Side-chain changes in a minibinder against a bacterial aldolase

A binder at this site must satisfy several kinds of chemistry at once. The target, 2-dehydro-3-deoxy-6-phosphogalactonate aldolase from Pseudomonadota, presents strands whose backbones need hydrogen-bond partners, hydrophobic side chains that favor burial, and charged groups that are costly to remove from water. The binder has 67 residues with which to meet these demands. Nothing here is measured in a laboratory: structures and outcomes alike are computed predictions.

Target sequence: MQWQTKLPLIAILRGIKPDEALAHVGAVIDAGFDAVEIPLNSPQWEQSIPAIVDAYGDKALIGAGTVLKPEQVDALARMGCQLIVTPNIHSEVIRRAVGYGMTVCPGCATATEAFTALEAGAQALKIFPSSAFGPQYIKALKAVLPSDIAVFAVGGRDARKPGAVDRRRLCWGGL

Starting binder sequence: SRIIFPQLDLKNKGLPIPIEVMVMDDPSNEAVSKLAIRLAKKTKDNLKKIDPDADIELHISVASDDD

Modelled complex:
């Protein structure tokens, strides 16, 4: 399965509450993003994610992040969630999500972890933790992976100054 | 950042709301980085219209020189 969105970006909305969910996701999509992830450490995600999928599932790829347990995959499938993002390689989480027809982007650091994820059926990967890696590592890893596998760098900029770029490391969202 | 699963409540802890962006393939690509920054800034503007008092940080996944 090839990657689904036009833009090479995923926006992550960490910590949104149900009463913010539709407006905040709307703000992200109106800005131009076509992929949005809601980490499961967000309050009452069982209310928020179905509402987001119902309102925006035809406009953007709606994903859940920090998915650690197979039971969470079952719940997310019932909610119509389209993308599963994990911080780790948990083969049963990956296989379960693939079995529901979801796209899976598990976190990995090494080639062995990447191939373990692909063997479980993952269609994308995220390189995590980003503090240990630069773009040359991602390029080298991609050279041995199937060409249709999307690879994401995990990190974020400290944006006390809008537009700032951290040239010394890949940043991730501080959680 | 914890991998284990506590509920996160940024406002009760007085923390900024992060807008985080993951970048595909080459996070050092200048065009992709500029796009990510532009869309993140636009998102911040949109959120400030909803909640003018929101304290928002941008966390954009771009390559850094680790060496």
């Amino acid at each position: 399965m090839q990657w689904q969105t036009k833009l090479p970006l995923i926006a992550i909305l960490r910590g949104i509450k149900p009463d913010e969910a539709l407006a905040h996701v709307g703000a992200v999509i109106d800005a131009g993003f076509d992929a949005v992830e809601i980490p499961l450490n967000s309050p009452q995600w069982e209310q928020s994610i179905p509402a987001i999928v119902d309102a925006y599932g035809d406009k953007a790829l709606i994903g859940a992040g920090t998915v650690l347990k197979p039971e969470q995959v079952d719940a997310l499938a019932r909610m119509g969630c389209q993308l599963i993002v994990t911080p780790n390689i948990h083969s049963e989480v990956i296989r379960r999500a693939v079995g529901y027809g979801m796209t899976v982007c598990p976190g990995c650091a090494t080639a062995t972890e990447a191939f373990t994820a692909l063997e479980a059926g993952a269609q994308a990967l995220k390189i995590f933790p980003s503090s240990a890696f630069g773009p040359q590592y991602i390029k080298a890893l991609k050279a041995v992976l199937p060409s249709d596998i999307a690879v994401f760098a995990v990190g974020g900029r400290d944006a006390r100054k809008p537009g700032a770029v951290d040239r010394r490391r890949l940043c991730w969202g501080g959680l | 950042s914890r991998i284990i699963f506590p509920q996160l409540d940024l406002k009760n802890k007085g923390l900024p709301i992060p807008i985080e962006v993951m970048v595909m393939d080459d996070p050092s690509n200048e065009a992709v980085s500029k796009l990510a920054i532009r869309l993140a800034k636009k998102t911040k503007d949109n959120l400030k219209k909803i909640d003018p008092d929101a304290d928002i940080e941008l966390h954009i996944s771009v390559a850094s020189d680790d060496d």

In the starting model, the binder's first strand pairs with the target's backbone, its helix lies against a largely hydrophobic surface, and its loops reach the edges of the site. Every change is made in the binder, and each variant is built on and compared with the reference, the best design so far.

The first variant has isoleucine in place of Val32 and proline in place of Leu47, and modeling suggests much looser binding. In the reference, Val32 rests on target Pro8, and Leu47 on target His24 and Ala27; the variant has no reliable placement. Proline lacks a backbone amide hydrogen and probably disrupts the helix, although the two changes are not separated.

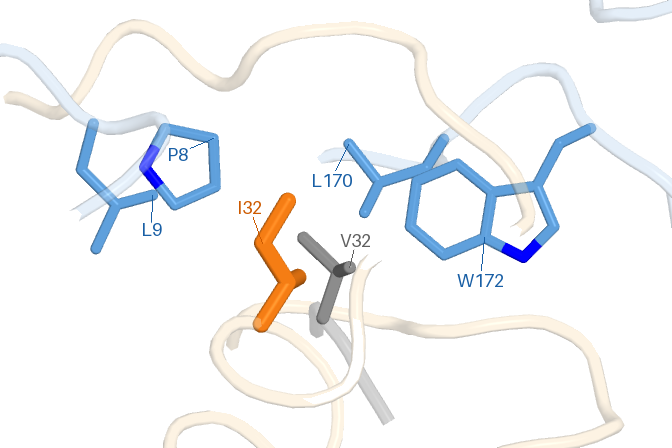
Isoleucine (new, orange) in place of Val32 (old, gray), with target Pro8 and Leu9 (blue). In every panel, a dashed line is a polar contact in that particular model; the text follows the consensus of the predictions, so the two can differ.

For serine in place of both Met22 and Thr43, with glutamate in place of Ala63, predicted binding is steady. Ser22 keeps the backbone hydrogen bond to target Ile10, but of the methionine's broad packing only that with target Phe152 remains. Ser43 still meets target Val28, while Glu63 leaves target Pro135. The tolerance may mean that backbone pairing matters more than side-chain bulk at position 22.

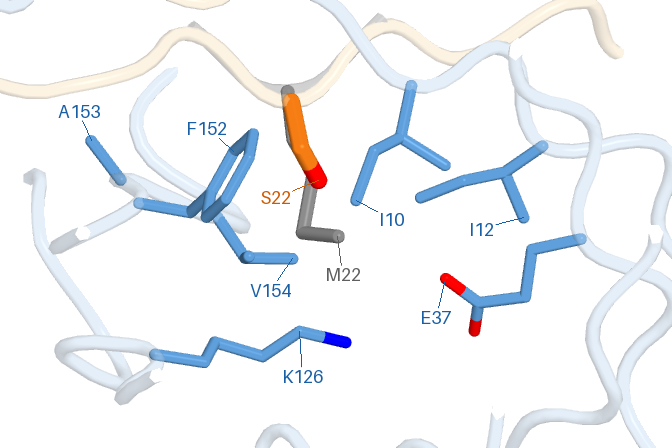
Serine in place of Met22, with target Ile10, Ile12, Lys126, Phe152 and Val154.

Alanine in place of Ser1 and leucine in place of Ile4 give a design computed to be about equivalent to the reference. Neither original residue holds the target, and of the new ones only Ala1 grazes it, at Lys69, so there is probably little to gain or lose.

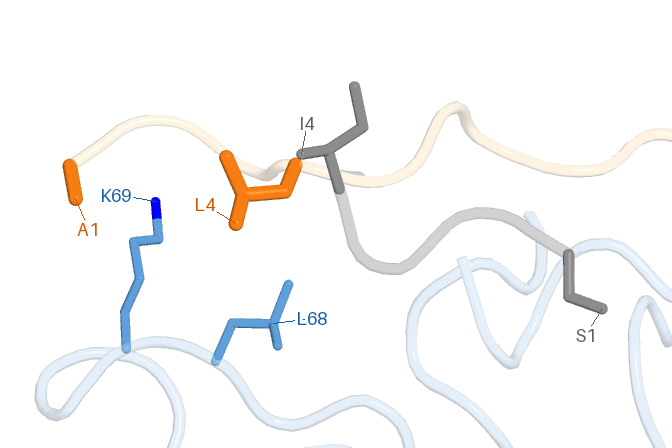
Alanine and leucine in place of Ser1 and Ile4 near target Leu68 and Lys69, with the old binder overlaid on the new pose.

Once tryptophan stands in place of Glu20, isoleucine in place of Val21 and tyrosine in place of Leu35, the predicted interaction weakens. Trp20 retains the backbone bond to target Ile12 and lies against target Arg14, but cannot form the glutamate's salt bridge with it. Ile21 keeps the valine's partners, target Leu9 and Phe33, while Tyr35 moves from target Leu9 to Leu7. The lost charge pair is one plausible cause.

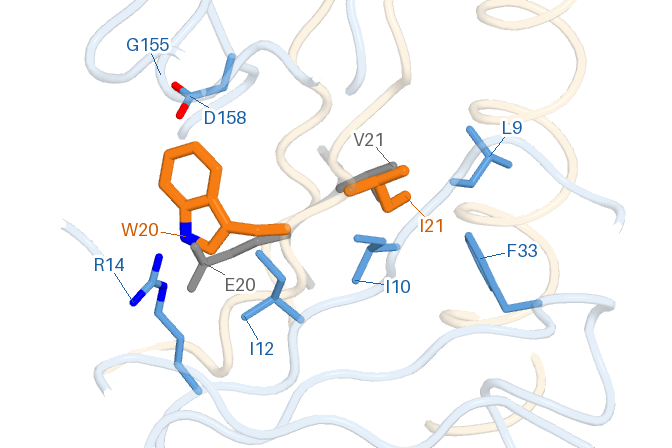
Tryptophan and isoleucine in place of Glu20 and Val21, with target Leu9, Ile12, Arg14 and Phe33.

With tyrosine in place of Ser1 and tryptophan in place of Asp65, the modeled complex seems far more loosely bound. Neither position originally has a steady contact. Trp65 now packs against target Pro135 and Lys139, but the binder shifts and its Leu8 leaves target Asn41. The contacts do not explain so large a decline.

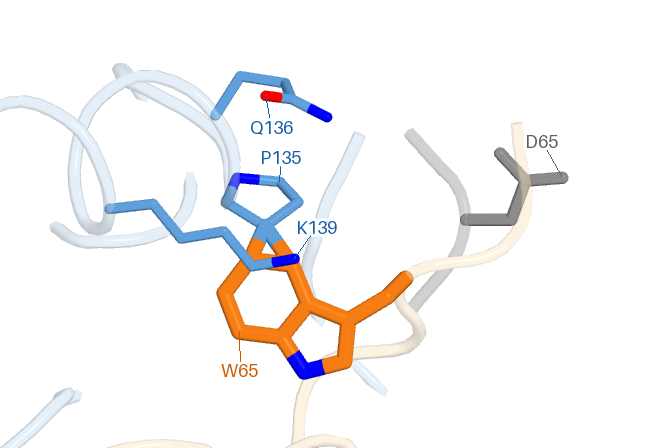
Tryptophan in place of Asp65 beside target Pro135 and Lys139, with the old binder overlaid on the new pose.

For arginine in place of Ser1, isoleucine in place of Val21 and phenylalanine in place of His59, the model suggests looser binding. Arg1 finds no partner, Ile21 preserves the valine's contacts, and Phe59 newly reaches target Arg157. Ile21 has now appeared in two poorer variants, perhaps because its extra carbon crowds the site, but never alone.

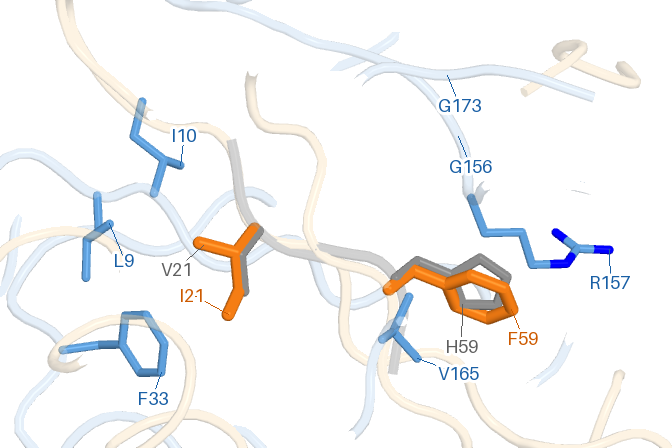
Phenylalanine and isoleucine in place of His59 and Val21, with target Arg157, Leu9 and Phe33.

For asparagine in place of Leu15 and isoleucine in place of Pro18, predicted binding is higher. Position 15 makes no steady contact either way. Pro18 only brushes the target, whereas Ile18 packs on target Arg14 and hydrogen-bonds to its backbone. Isoleucine suits a strand and supplies the amide hydrogen that proline lacks, so extended pairing is the likely explanation. Binder Leu8 leaves target Asn41 here too, suggesting that this contact is dispensable. Both changes enter the reference.

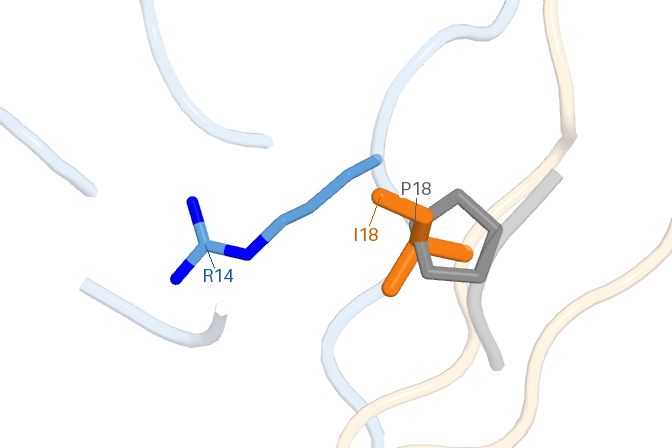
Isoleucine in place of Pro18, beside target Arg14.

Lysine in place of Gln7, glutamine in place of Asp25 and glycine in place of Asp26 are computed to improve on the new reference. Position 7 holds nothing before or after. The aspartates give up salt bridges to target Lys142 and Lys139, but Gln25 packs against target Ile138 and Ala153, keeps the backbone pairing with target Val151 and adds a backbone hydrogen bond to target Lys142. A neutral amide may suit this partly hydrophobic spot, and glycine may ease the loop's turn. All three changes are carried forward.

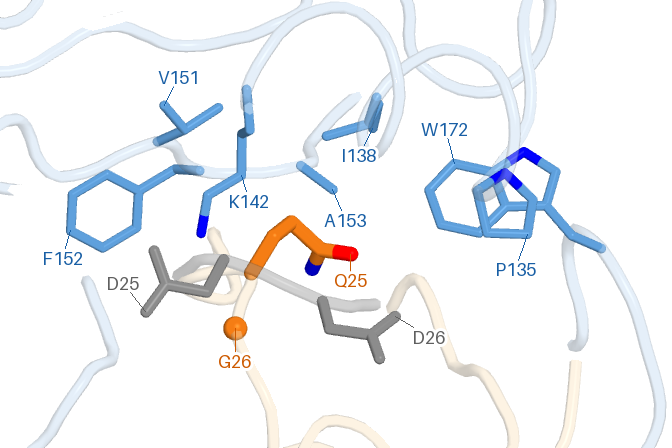
Glutamine and glycine in place of Asp25 and Asp26, with target Ile138, Lys142, Val151 and Ala153.

Once arginine is introduced in place of Lys42 and isoleucine in place of Val62, the predicted interaction persists essentially unaltered. Arg42 keeps the charge and the packing on target Ala31, adding a hydrogen bond to its backbone, while position 62 trades one glancing contact for another. Neither conservative change is retained.

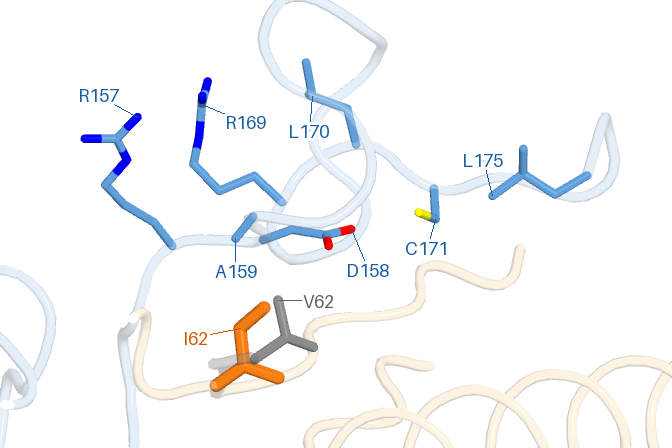
Isoleucine in place of Val62, near target Arg157, Leu170 and Cys171.

With valine in place of Gln25 and leucine in place of both Lys42 and Thr43, the modeled complex seems more loosely bound. Val25 still pairs with target Val151 but loses the hydrogen bond to target Lys142 and the contact with target Ala153. Leu42 stays on target Ala31, and Leu43 spreads from target Val28 to Ala27 and Phe33. The added hydrophobic packing apparently fails to repay the loss of polar groups.

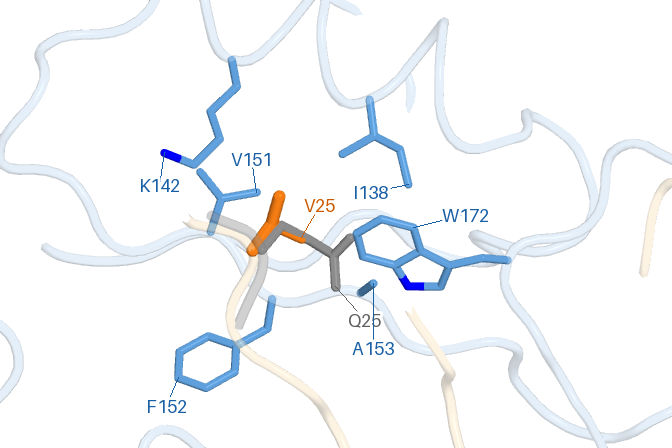
Valine in place of Gln25, with target Ile138, Lys142, Val151 and Ala153.

For methionine in place of both Ala36 and Leu58, with aspartate in place of Ile37, the model suggests loosened binding. Met36 still touches target Leu9, Met58 gains target Phe33, and position 37 remains off the interface. However, binder Val32 and Thr43 lose target Pro8 and Val28. Extra bulk at position 36, or aspartate's poor helix propensity, may unseat the helix.

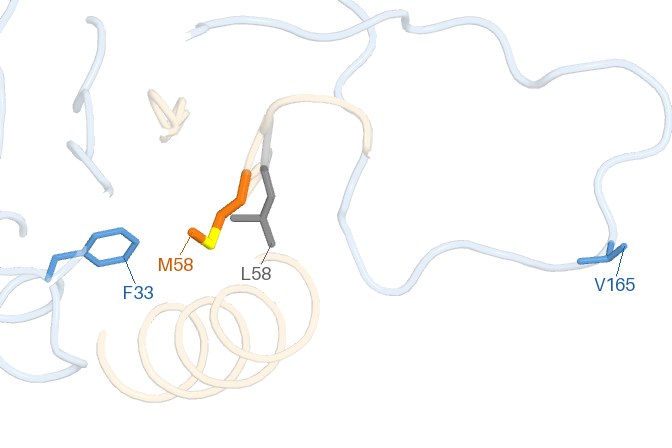
Methionine in place of Leu58, with target Phe33 and Val165.

For proline in place of Ala36, isoleucine in place of Glu57 and asparagine in place of Asp67, predicted binding is lower. Pro36 keeps target Leu9, Ile57 gains target Ala159, and position 67 stays free. Binder Val32 again parts from target Pro8, consistent with proline distorting the helix and with position 36 preferring a small, helix-forming residue.

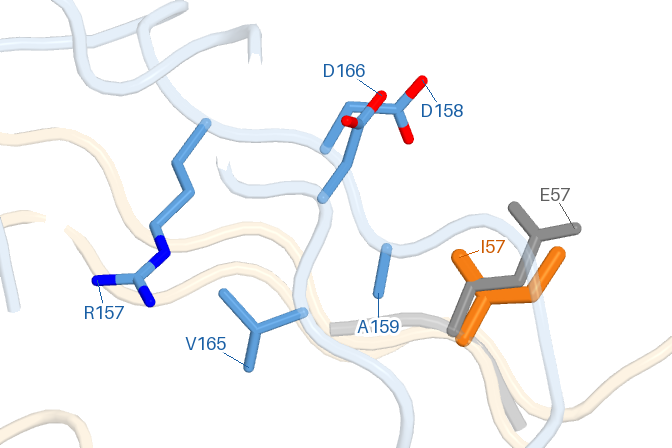
Isoleucine in place of Glu57, near target Arg157 and Ala159.

Proline in place of Arg2, valine in place of Ile19 and asparagine in place of Gln25 yield a design computed to match the reference roughly. Position 2 remains free and position 19 marginal. Asn25 loses target Ala153 but keeps target Ile138 and hydrogen-bonds to target Lys142 and Val151, so either amide appears to serve.

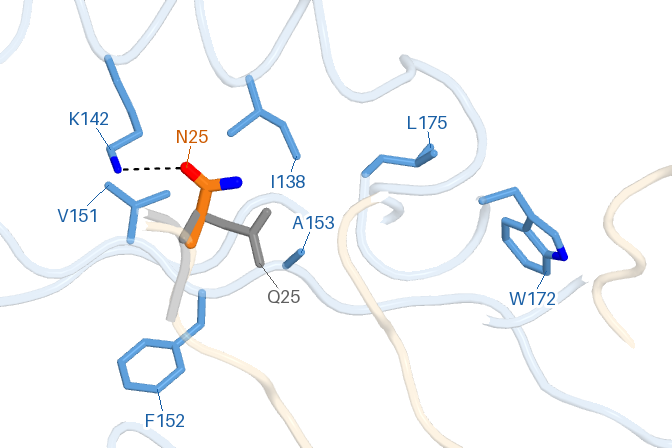
Asparagine in place of Gln25, with target Ile138, Lys142 and Val151.

Once histidine is in place of Gly26 and tyrosine in place of Lys42, the predicted interaction weakens. His26 loses the glycine's faint contact with target Lys142, and Tyr42 packs on target Ala31 as lysine does. The contacts explain little. The loop may need glycine's flexibility, or position 42 may prefer a positive charge, which would fit the arginine and leucine variants too.

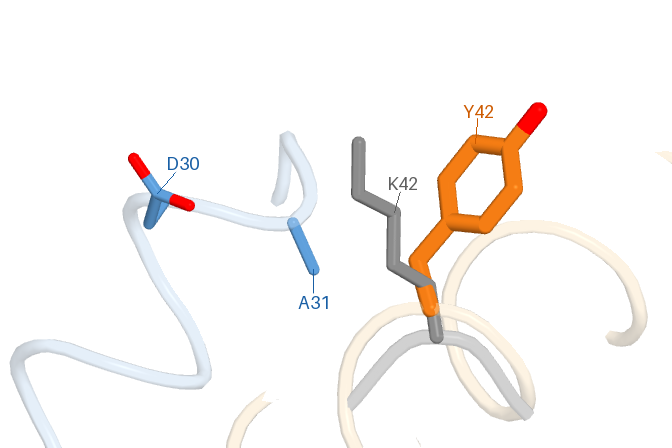
Tyrosine in place of Lys42, beside target Asp30 and Ala31.

With phenylalanine in place of both Ile3 and Ile60, the modeled complex seems just as tightly bound. Position 3 stays clear of the target, and position 60 merely skims target Gly156 and Arg157 instead of Cys171. Neither ring finds a surface to cover.

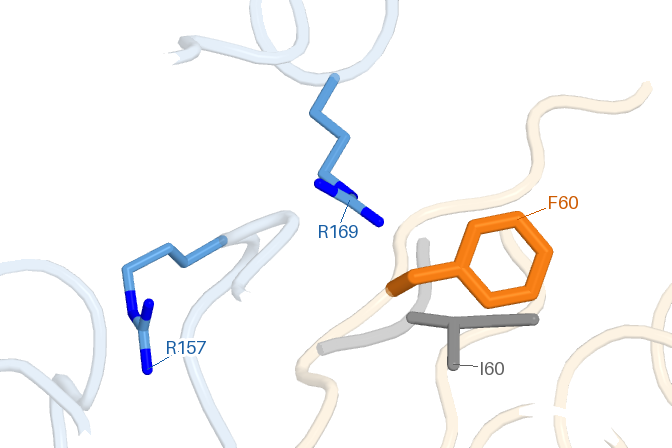
Phenylalanine in place of Ile60, near target Arg157 and Arg169.

For methionine in place of Ile37 and arginine in place of Ala40, the model suggests a large loss of binding. Position 37 again makes no contact, and Arg40 loses the alanine's light touch on target Phe33. A long, charged side chain may fit badly beside that ring. Alternatively, Ile37 may support the binder's own fold, since both variants replacing it fare poorly.

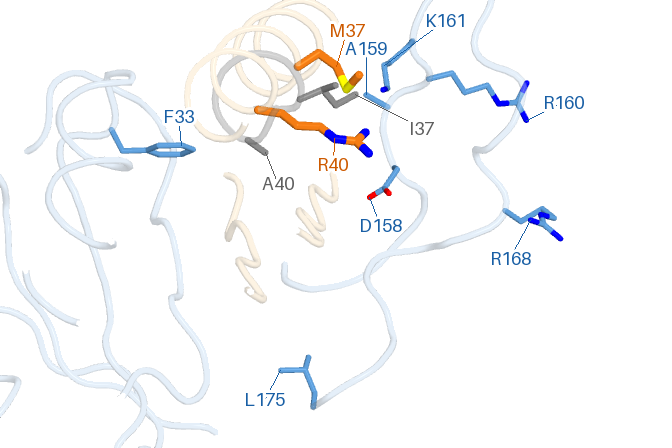
Methionine and arginine in place of Ile37 and Ala40, with target Phe33, Asp158 and Arg160.

For phenylalanine in place of Asp51, glutamate in place of Ser61 and glutamine in place of Ala63, predicted binding is higher. Asp51 has no steady contact, whereas Phe51 covers target Ala23 and His24 just beyond the end of the binder's helix. Glu61 and Gln63 replace glancing contacts with packing on target Gly156 and Gly155, although Glu61 approaches the like charge of target Asp158. Burial of the ring may contribute, but no change is isolated. All three join the reference.

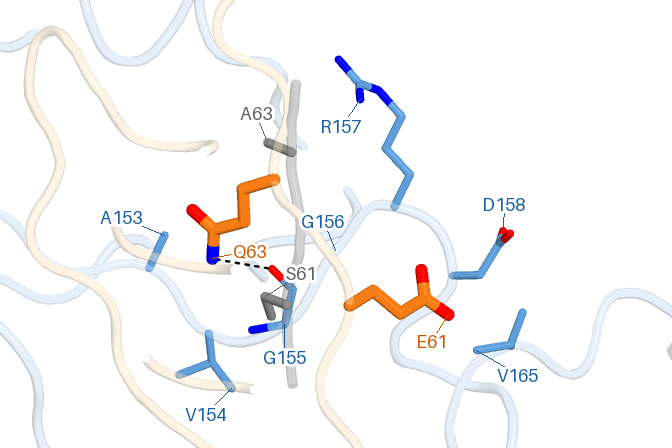
Glutamate and glutamine in place of Ser61 and Ala63 near target Gly155, Gly156 and Asp158, with the old binder overlaid on the new pose.

Glycine in place of Glu20 and threonine in place of Val21 are computed to be far worse than the reference. Both positions lose all steady contact, including the backbone bond to target Ile12, the salt bridge to target Arg14 and the packing on target Leu9 and Phe33. Glycine favors strands poorly and threonine brings a hydroxyl to a hydrophobic patch, so together they probably undo the central pairing.

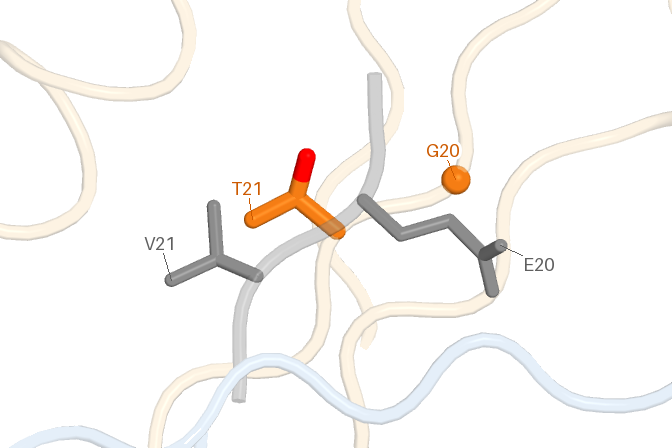
Glycine and threonine in place of Glu20 and Val21, with the old binder overlaid on the new pose and no target residue near enough to draw.

The best design overall is therefore the one that introduces Phe51, Glu61 and Gln63, while inheriting Lys7, Asn15, Ile18, Gln25 and Gly26. It is predicted to bind far better than the start, with a confidently modeled interface.

Final binder sequence: SRIIFPKLDLKNKGNPIIIEVMVMQGPSNEAVSKLAIRLAKKTKDNLKKIFPDADIELHIEVQSDDD

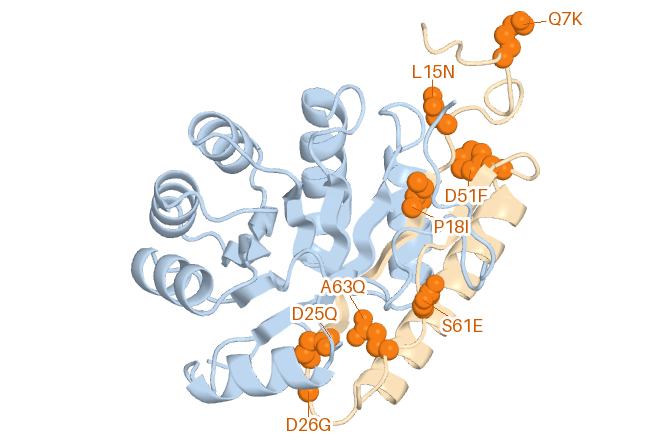
The whole final complex, with the target pale blue, the binder pale orange and side chains that differ from the start as orange spheres.

The predictions favor, above all, a continuous binder strand from position 18 to 25, paired with the backbone of target Pro8, Ile10, Ile12 and Arg14 on one side and Val151 and Ala153 on the other. They favor a strand-forming residue such as isoleucine at 18, glutamate at 20 to meet target Arg14, valine at 21 against target Leu9 and Phe33, and a neutral amide at 25 followed by glycine. Met22 and Met24 provide broad hydrophobic packing, though a variant with serine at 22 holds its own.

On the binder's helix, the predictions favor hydrophobic residues at 32, 35, 39 and 47, alanine at 36 and 40, isoleucine at 37, and lysine or arginine at 42, with an aromatic ring at 51 over target Ala23 and His24. Because the changes come in groups, these preferences remain inferences. The features to avoid appear to be proline within the helix or pairing strand, loss of the charge at 20, and extra bulk at 36 or 40, while enlarging a peripheral side chain does not by itself secure a predicted gain.